# Sequence changes in a minibinder against a bacterial HEPN domain-containing protein

Target, a bacterial HEPN domain-containing protein: MKVVSHIDKVRRMAALRERLDPLGDFELWFWSTLTAGMNVFNAALHIIGLTRDDPVFSTIPGVHVVRQPDGSYARELRGPGDVSHVGWPEIEGDIPPLIRQLEDALYSIEHHRDPCIRGDRVPTQAIVDECEEAFARIMAVFERVLVGTQYES

Starting binder: SEWVKETMKLMREFEKLYFKKVKIVEDDEFDNEAYKKVLKERKKIAEKLSDDIKDILRMDFGFNEDD

Structure prediction before any mutation:
Amino acid sequence: MKVVSHIDKVRRMAALRERLDPLGDFELWFWSTLTAGMNVFNAALHIIGLTRDDPVFSTIPGVHVVRQPDGSYARELRGPGDVSHVGWPEIEGDIPPLIRQLEDALYSIEHHRDPCIRGDRVPTQAIVDECEEAFARIMAVFERVLVGTQYES
Amino acid sequence: SEWVKETMKLMREFEKLYFKKVKIVEDDEFDNEAYKKVLKERKKIAEKLSDDIKDILRMDFGFNEDD
């Protein structure tokens, strides 16, 4: 997905989050928050040159399923495109500190998914506050990534 | 709210189909017809959802069909 599309989706997810009660609508609020963070992360990875702008999302790490001219589908091995929450592709090279900060903040959100969405943990205001604090860090780091790029404003 | 509950019901069904899609892709023999069937089922669910929810499906549930 293109960097400008990731940025647009961050803004759209921020607007969706404003329509939700974080505790009353926790599951959808959580997905909208995580999706916004994932769009920031992918935009940053593309800008830095660690991942590709691929229009086809991988189904599993490194495997893209591509439509053929005859209408069939084929599995293709490709370098890392967009990162999904269900699996982190192997990203080659040194990971810059700003990318590490995004990873850490995303984990502060994501580690609540299985307990609260799939398990028996009742979401609390403390969990919401942790996710909101992490999201604020994601947005602050992203603003620093945009400095000196065509996407700065 | 009621639209949130309906949305989450559809998103959970979409996620189940994502795990089914993953299993098809992981198999040694790639079953093209099973893959096409899963895509059709996922598209039917996605068409009931707003554009904002489809963006969640693209990023977090492996939905490729909107470009």
């Amino acid at each position: 997905m293109k960097v400008v599309s990731h940025i647009d989706k961050v803004r759209r997810m921020a607007a969706l989050r404003e329509r939700l009660d974080p505790l009353g609508d926790f599951e959808l609020w959580f997905w909208s928050t995580l999706t916004a963070g994932m769009n920031v992360f992918n935009a940053a990875l593309h800008i830095i040159g660690l991942t590709r702008d691929d229009p086809v999302f991988s189904t599993i790490p490194g495997v893209h399923v591509v439509r053929q001219p005859d209408g069939s589908y084929a599995r293709e091995l490709r370098g890392p495109g967009d990162v999904s929450h269900v699996g982190w592709p192997e990203i080659e090279g040194d990971i810059p500190p700003l990318i590490r900060q995004l990873e850490d903040a995303l984990y502060s959100i994501e580690h609540h998914r299985d307990p609260c969405i799939r398990g028996d943990r009742v979401p609390t205001q403390a969990i919401v506050d942790e996710c909101e604090e992490a999201f604020a860090r994601i947005m602050a780091v992203f603003e620093r990534v945009l400095v000196g790029t065509q996407y700065e404003s | 709210s009621e639209w949130v509950k309906e949305t989450m019901k559809l998103m959970r069904e979409f996620e189940k189909l994502y795990f089914k899609k993953v299993k098809i892709v992981e198999d040694d023999e790639f079953d093209n017809e099973a893959y096409k069937k899963v895509l059709k089922e996922r598209k039917k669910i996605a068409e009931k959802l707003s554009d904002d929810i489809k963006d969640i499906l693209r990023m977090d549930f492996g939905f490729n069909e909107d470009d």

All structures, and the effects of all mutations, were inferred from computational predictions rather than measured.

## Round 1: D51->E

The binder's D51, in helix 3, only grazed target R12. Lengthening it to glutamate left the modelled interaction essentially unchanged, and the starting sequence remained the working design. E51 hydrogen-bonded to target R12 through its backbone, so the longer side chain apparently added little.

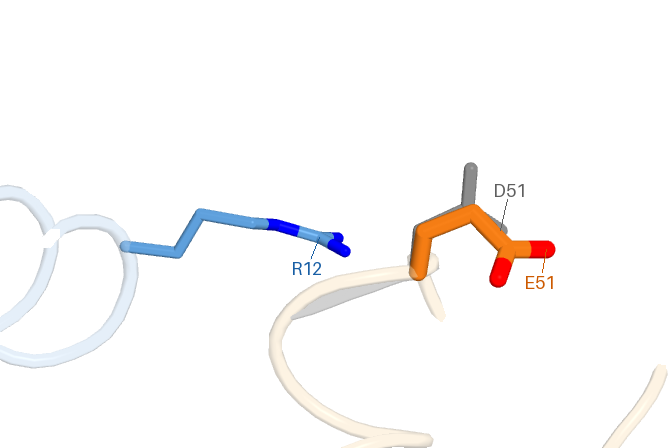
D51->E beside target R12, with the old side chain in gray, the new one in orange and target residues in blue. Here and below, any dashes link polar atoms that lie close in one sampled model; the text counts only contacts that most of the models share.

## Round 2: S1->G

S1, at the binder's N-terminus, lay at the edge of contact with target D25. The predicted effect of glycine was neutral, and it was not kept. G1 brushed the same residue, suggesting that the serine side chain had contributed little.

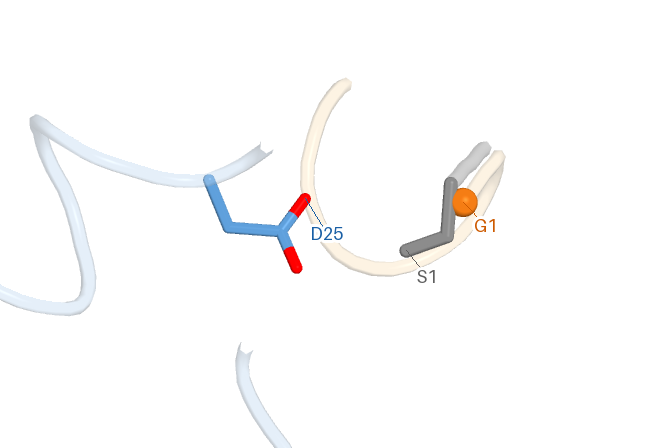
S1->G near target D25.

## Round 3: D28->P

In the loop after helix 1, binder D28 made a backbone hydrogen bond to target R75. Proline made no appreciable predicted difference and was set aside. The bond survived, probably because it used the backbone carbonyl, which proline retains.

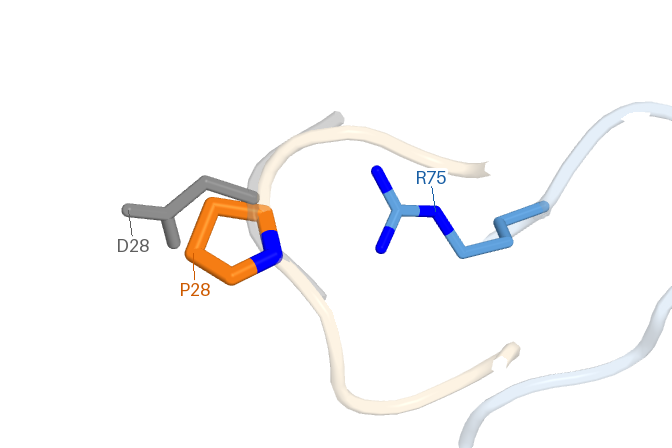
D28->P next to target R75.

## Round 4: K36->L/F61->L

Binder K36, in helix 2, rested against target Y73, while F61, in helix 3, lay against target W31. Replacing both with leucine weakened the modelled interaction, and the pair was dropped. L61 still reached W31, but L36 had no consistent partner. The lost contact or the smaller surface offered to the tryptophan could each have been responsible.

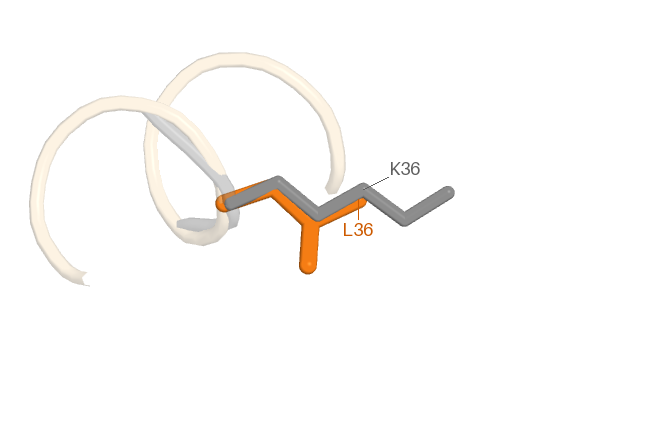
K36->L, with the old binder superimposed on the new pose and no target residue near enough to draw.

## Round 5: D67->V

The binder's C-terminal D67 had no regular contact with the target. With valine there, the predicted stability of the complex stayed about the same, as did the working design. V67 reached target Y73 and binder W3 gained target L16, but binder N64 lost target V56. Contacts made by a chain end may be too easily broken to add much.

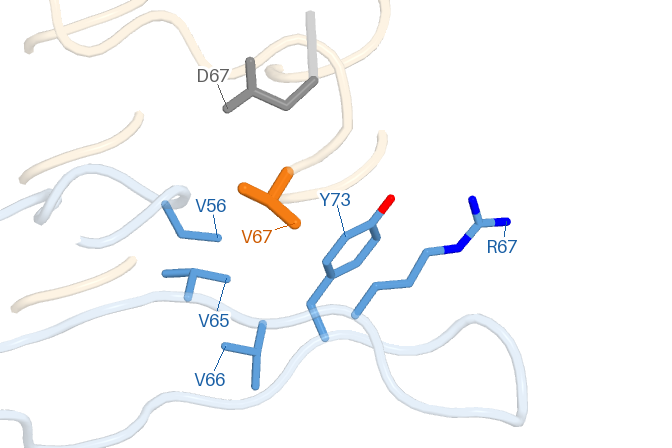
D67->V among target V56, V65, V66, R67 and Y73, with the old binder superimposed on the new pose.

## Round 6: F19->L/K36->E

This round combined mutations at binder F19, which skimmed target R118 from helix 1, and at K36, the neighbour of target Y73. The predicted effect was negative, so neither was retained. Both new residues lacked persistent target contacts. Two unfavorable pairs had now removed K36, hinting that its long side chain was useful against the tyrosine ring, although it was never changed alone.

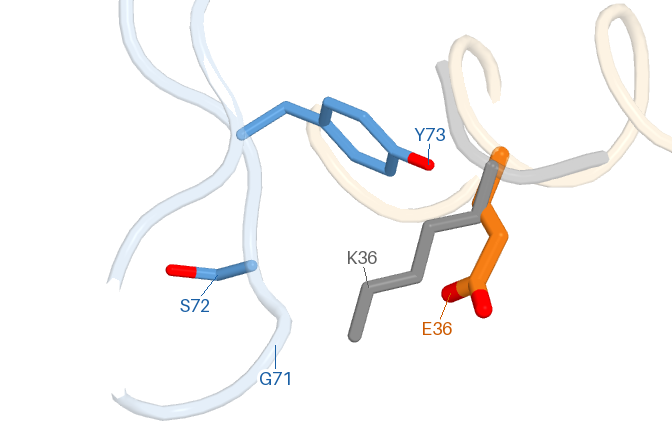
K36->E near target G71, S72 and Y73.

## Round 7: E15->Q/F30->V

Binder E15, in helix 1, formed a salt bridge with target R118, and the loop residue F30 lay across target Y73 and R75. Together the mutations were predicted to destabilize the complex and were discarded. Neutral Q15 hardly reached R118, and the smaller V30 kept only R75. Nearby, binder V25 and D28 lost their backbone bonds to R75, while E26 gained one and D28 formed a salt bridge instead. The cost could have come from the missing charge, the missing ring or this rearrangement.

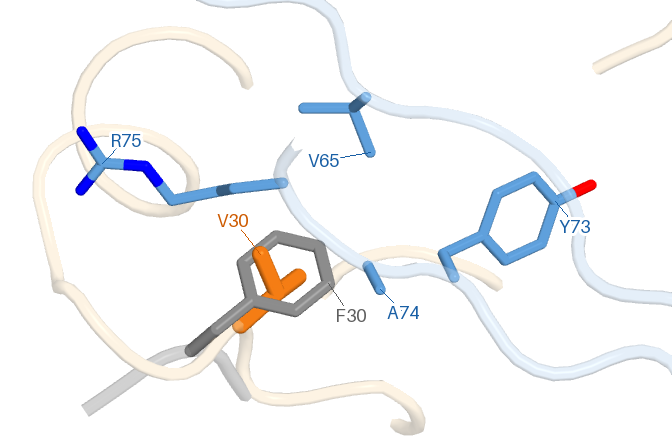
F30->V beside target V65, Y73, A74 and R75.

## Round 8: I56->H

Binder I56 projected from helix 3 into a site formed by target M13, W31, S32 and T35. The modelled interaction became much weaker with histidine, and isoleucine stayed. H56 touched the same residues and even added hydrogen bonds to S32 and T35, so the contacts alone did not explain the loss. Burying a polar ring in a space suited to a branched hydrocarbon probably cost more than those bonds repaid.

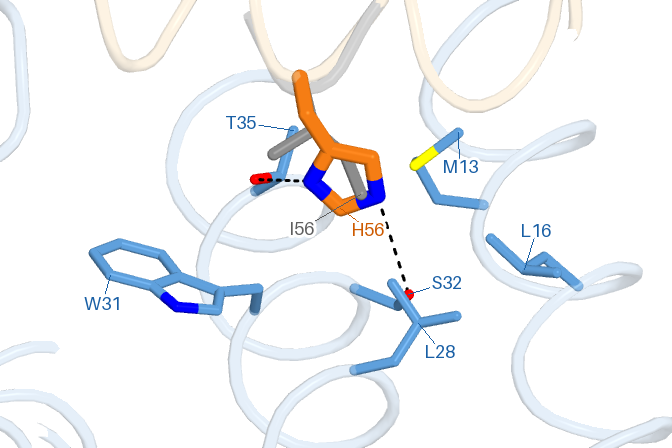
I56->H among target M13, L16, L28, W31, S32 and T35.

## Round 9: R58->T

Binder R58, in helix 3, leaned on target F57 and sat near the like charge of target K9. Threonine neither strengthened nor weakened the modelled interaction appreciably and was not adopted. T58 kept the F57 contact without the repulsion, but binder D52 lost its salt bridge to target R12, which may have offset any benefit.

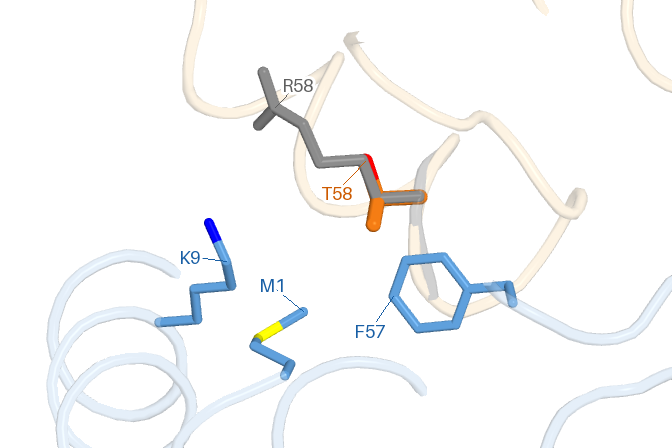
R58->T near target M1, K9 and F57.

## Round 10: Y35->F/I53->M

In helix 2, binder Y35 contacted V65 and Y73 on the target's strands; in helix 3, I53 contacted target L28. The double mutation had a negative predicted effect and was not carried forward. F35 preserved the tyrosine's contacts, and M53 kept L28 while adding target L16, so no lost contact accounted for the result. Flexible methionine may have fitted less well than isoleucine, but the mutations were not separated.

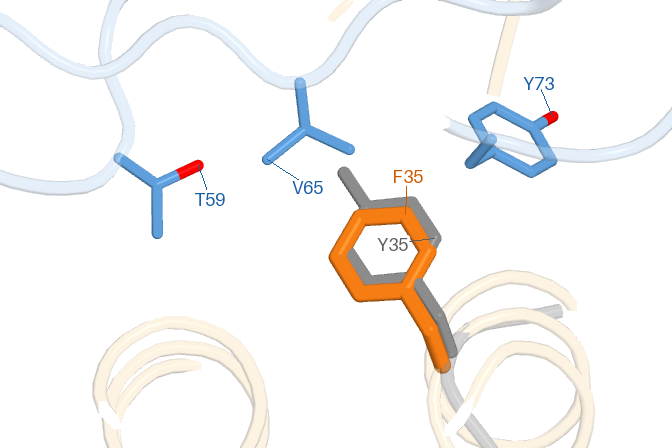
Y35->F beside target T59, V65 and Y73.

## Round 11: I56->R

Arginine was placed at binder position 56, where isoleucine touched target M13, W31, S32 and T35. It was predicted to destabilize the complex severely and was rejected. R56 held only W31 and T35. Elsewhere, binder T7 lost target L28, M11 lost target W31, and D52 lost its salt bridge to target R12. As with histidine, a bulkier, polar side chain seemed poorly suited to this site.

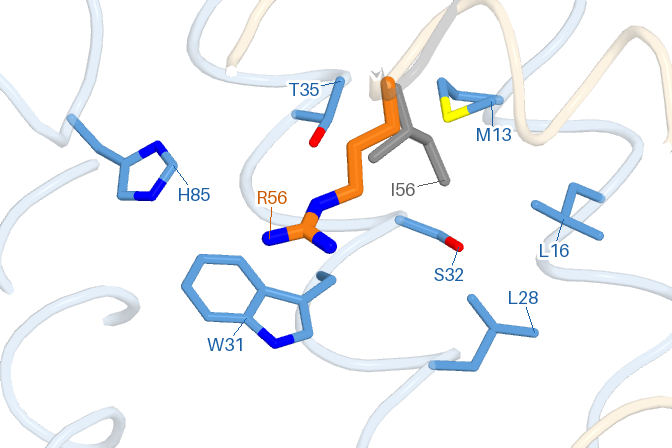
I56->R among target M13, L16, L28, W31, S32, T35 and H85.

## Round 12: E29->R

The binder loop residue E29 made only marginal contact with target R75. Reversing its charge had no clear predicted effect, and the working design stood. R29 had no lasting partner on the target, consistent with an exposed position that tolerated either charge.

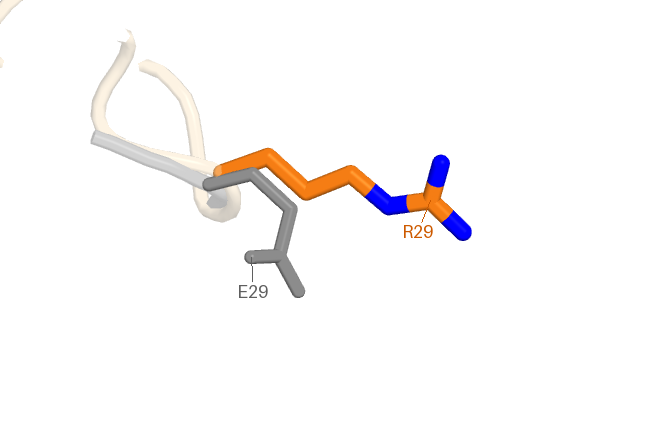
E29->R, with no target residue near enough to draw.

## Round 13: M8->F/R12->M

In binder helix 1, M8 lay against target E27 and L28, and R12 formed a salt bridge with that same glutamate. Mutating both weakened the modelled interaction sharply, and both were abandoned. F8 touched target E27, W31 and I117 but left L28, while M12 touched W31. The new hydrophobic contacts seemingly could not replace the salt bridge and the original packing, although either mutation might have dominated.

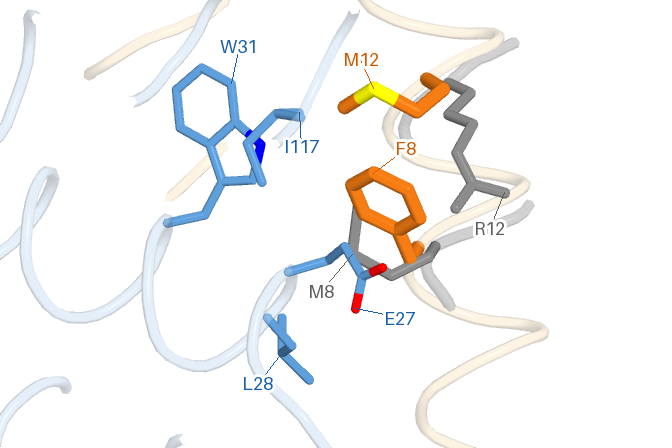
M8->F/R12->M beside target E27, L28, W31 and I117.

## Round 14: I53->K/R58->F

Two residues of binder helix 3 changed together: I53, which met target L28, and R58, which lay by target F57 and K9. The predicted effect was negative, and the pair was not kept. K53 traded L28 for target L16 and brought a positive charge close to target R19, while F58 lay against K9. Binder D52 lost its salt bridge, and N64 lost its hold on target V56 and F57. Both pairs that replaced I53 had fared poorly, suggesting a preference for isoleucine without establishing it.

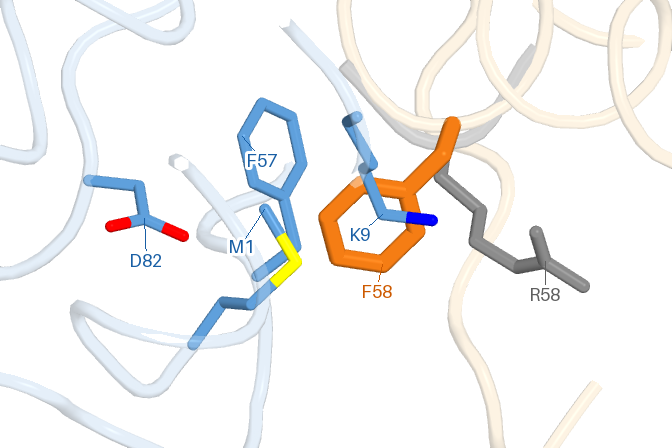
R58->F near target M1, K9, F57 and D82.

## Round 15: N64->P

In the binder's C-terminal tail, N64 touched target V56 and F57 and hydrogen-bonded to the F57 backbone. Proline weakened the modelled interaction, so asparagine remained. P64 made no regular target contact. In helix 3, I56 lost target W31 and R58 lost target F57, while M59 gained target H6 and N39. The rigid proline may have redirected the tail and disturbed the neighbouring helix.

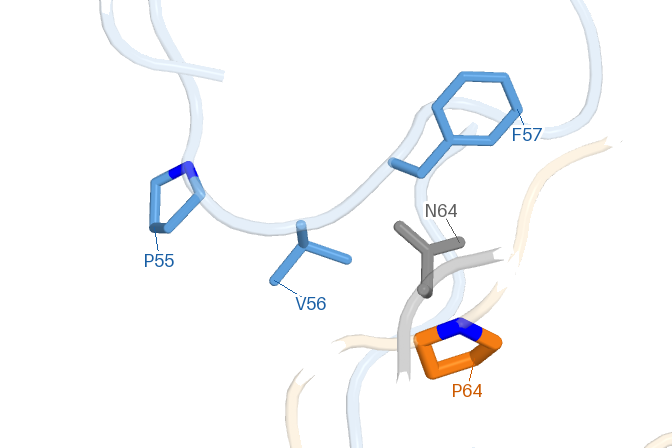
N64->P near target P55, V56 and F57.

## Round 16: Y35->F/D60->N

Y35->F, at the binder's contact with target V65 and Y73, was paired this time with a mutation in helix 3. There, D60 lay against target W31 and H85 and hydrogen-bonded to target T35 and H85. The combination was predicted to stabilize the complex and became the working design.

F35 retained the same partners as tyrosine. N60 kept W31 and the bond to T35 but gave up H85. A neutral amide may be easier to bury beside tryptophan than a carboxylate. Since Y35->F had also appeared in an unfavorable pair, D60->N was a plausible source of the gain, but neither was tested alone.

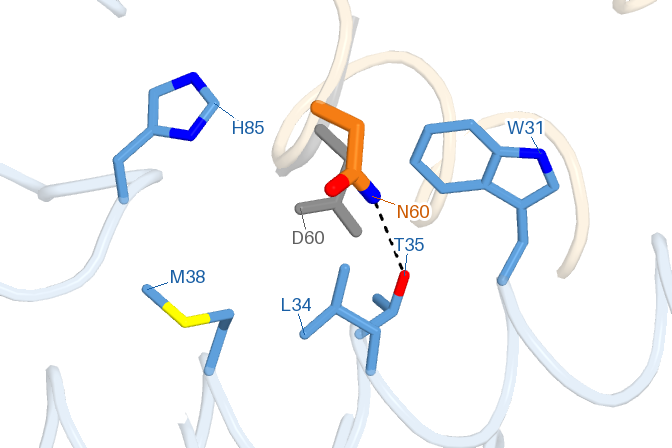
D60->N among target W31, L34, T35, M38 and H85.

## Round 17: D55->E

In the new working design, D55 of helix 3 lay against target K9 and formed salt bridges with target K9 and R12. Glutamate made the modelled interaction stronger and was carried forward.

E55 gave up those salt bridges, instead packing against target K9, M13 and T35 and hydrogen-bonding to target N39. Binder R58 escaped the repulsion from K9, touched target M1 and formed a salt bridge with target D82, while N64 lost its bond to the target F57 backbone. The extra methylene probably let E55 reach a better-packed position, with the new R58 pairing adding to the benefit.

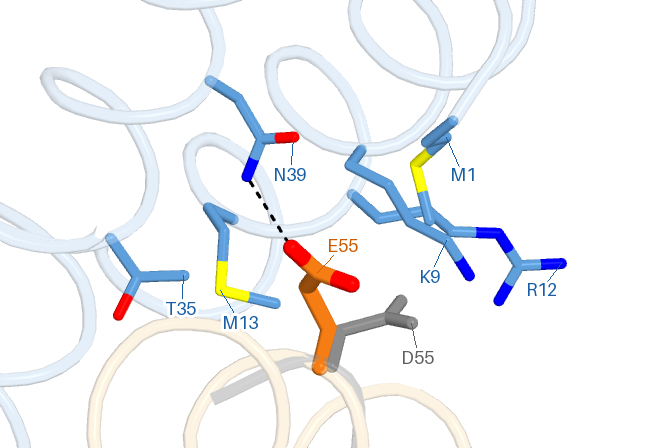
D55->E among target M1, K9, R12, M13, T35 and N39.

## What the predictions favor against this target

The best design carried Y35->F/D55->E/D60->N. Its interface was predicted with confidence, and its modelled interaction was stronger than that of the starting binder.

Final binder: SEWVKETMKLMREFEKLYFKKVKIVEDDEFDNEAFKKVLKERKKIAEKLSDDIKEILRMNFGFNEDD

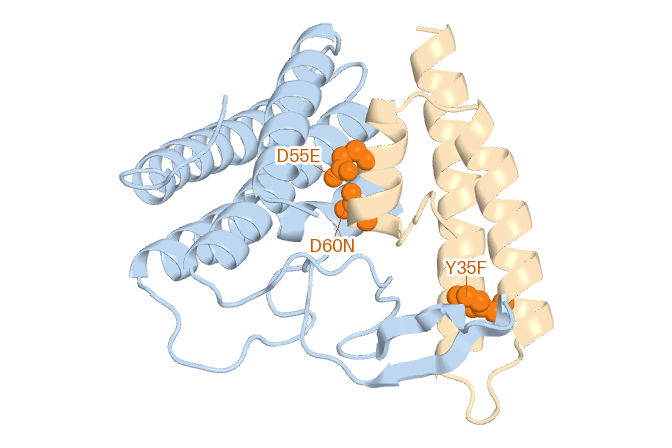
The final complex, with the target in pale blue, the binder in pale orange and the side chains that differ from the start as orange spheres.

The predictions favored hydrophobic cover for the target's helical surface around M13, L28 and W31, supplied by binder W3, V4, M8, M11, I56 and F61. The clearest requirement was at position 56, where compact, nonpolar isoleucine far outperformed histidine and arginine. Beside it, the best design used a glutamate at 55 long enough to reach target N39, and a neutral hydrogen-bonding asparagine at 60.

At a second patch, binder V25, F30, F35 and K36 covered target V65, Y73 and R75, with aromatic rings at 30 and 35 and no apparent need for a hydroxyl at 35. Salt bridges joined binder R12, E15, D52 and R58 to target E27, R118, R12 and D82, respectively. Support for keeping binder M8, R12, E15, F30, K36, I53 and F61 was tentative, because each was changed only as part of a pair.

Binder positions 1, 28, 29, 51 and 67 tolerated the substitutions tried, with no predicted gain. The predictions argued against bulky polar residues at 56 and proline at 64 and, less certainly, against a positive charge at 53 or trading the charges of helix 1 for neutral side chains.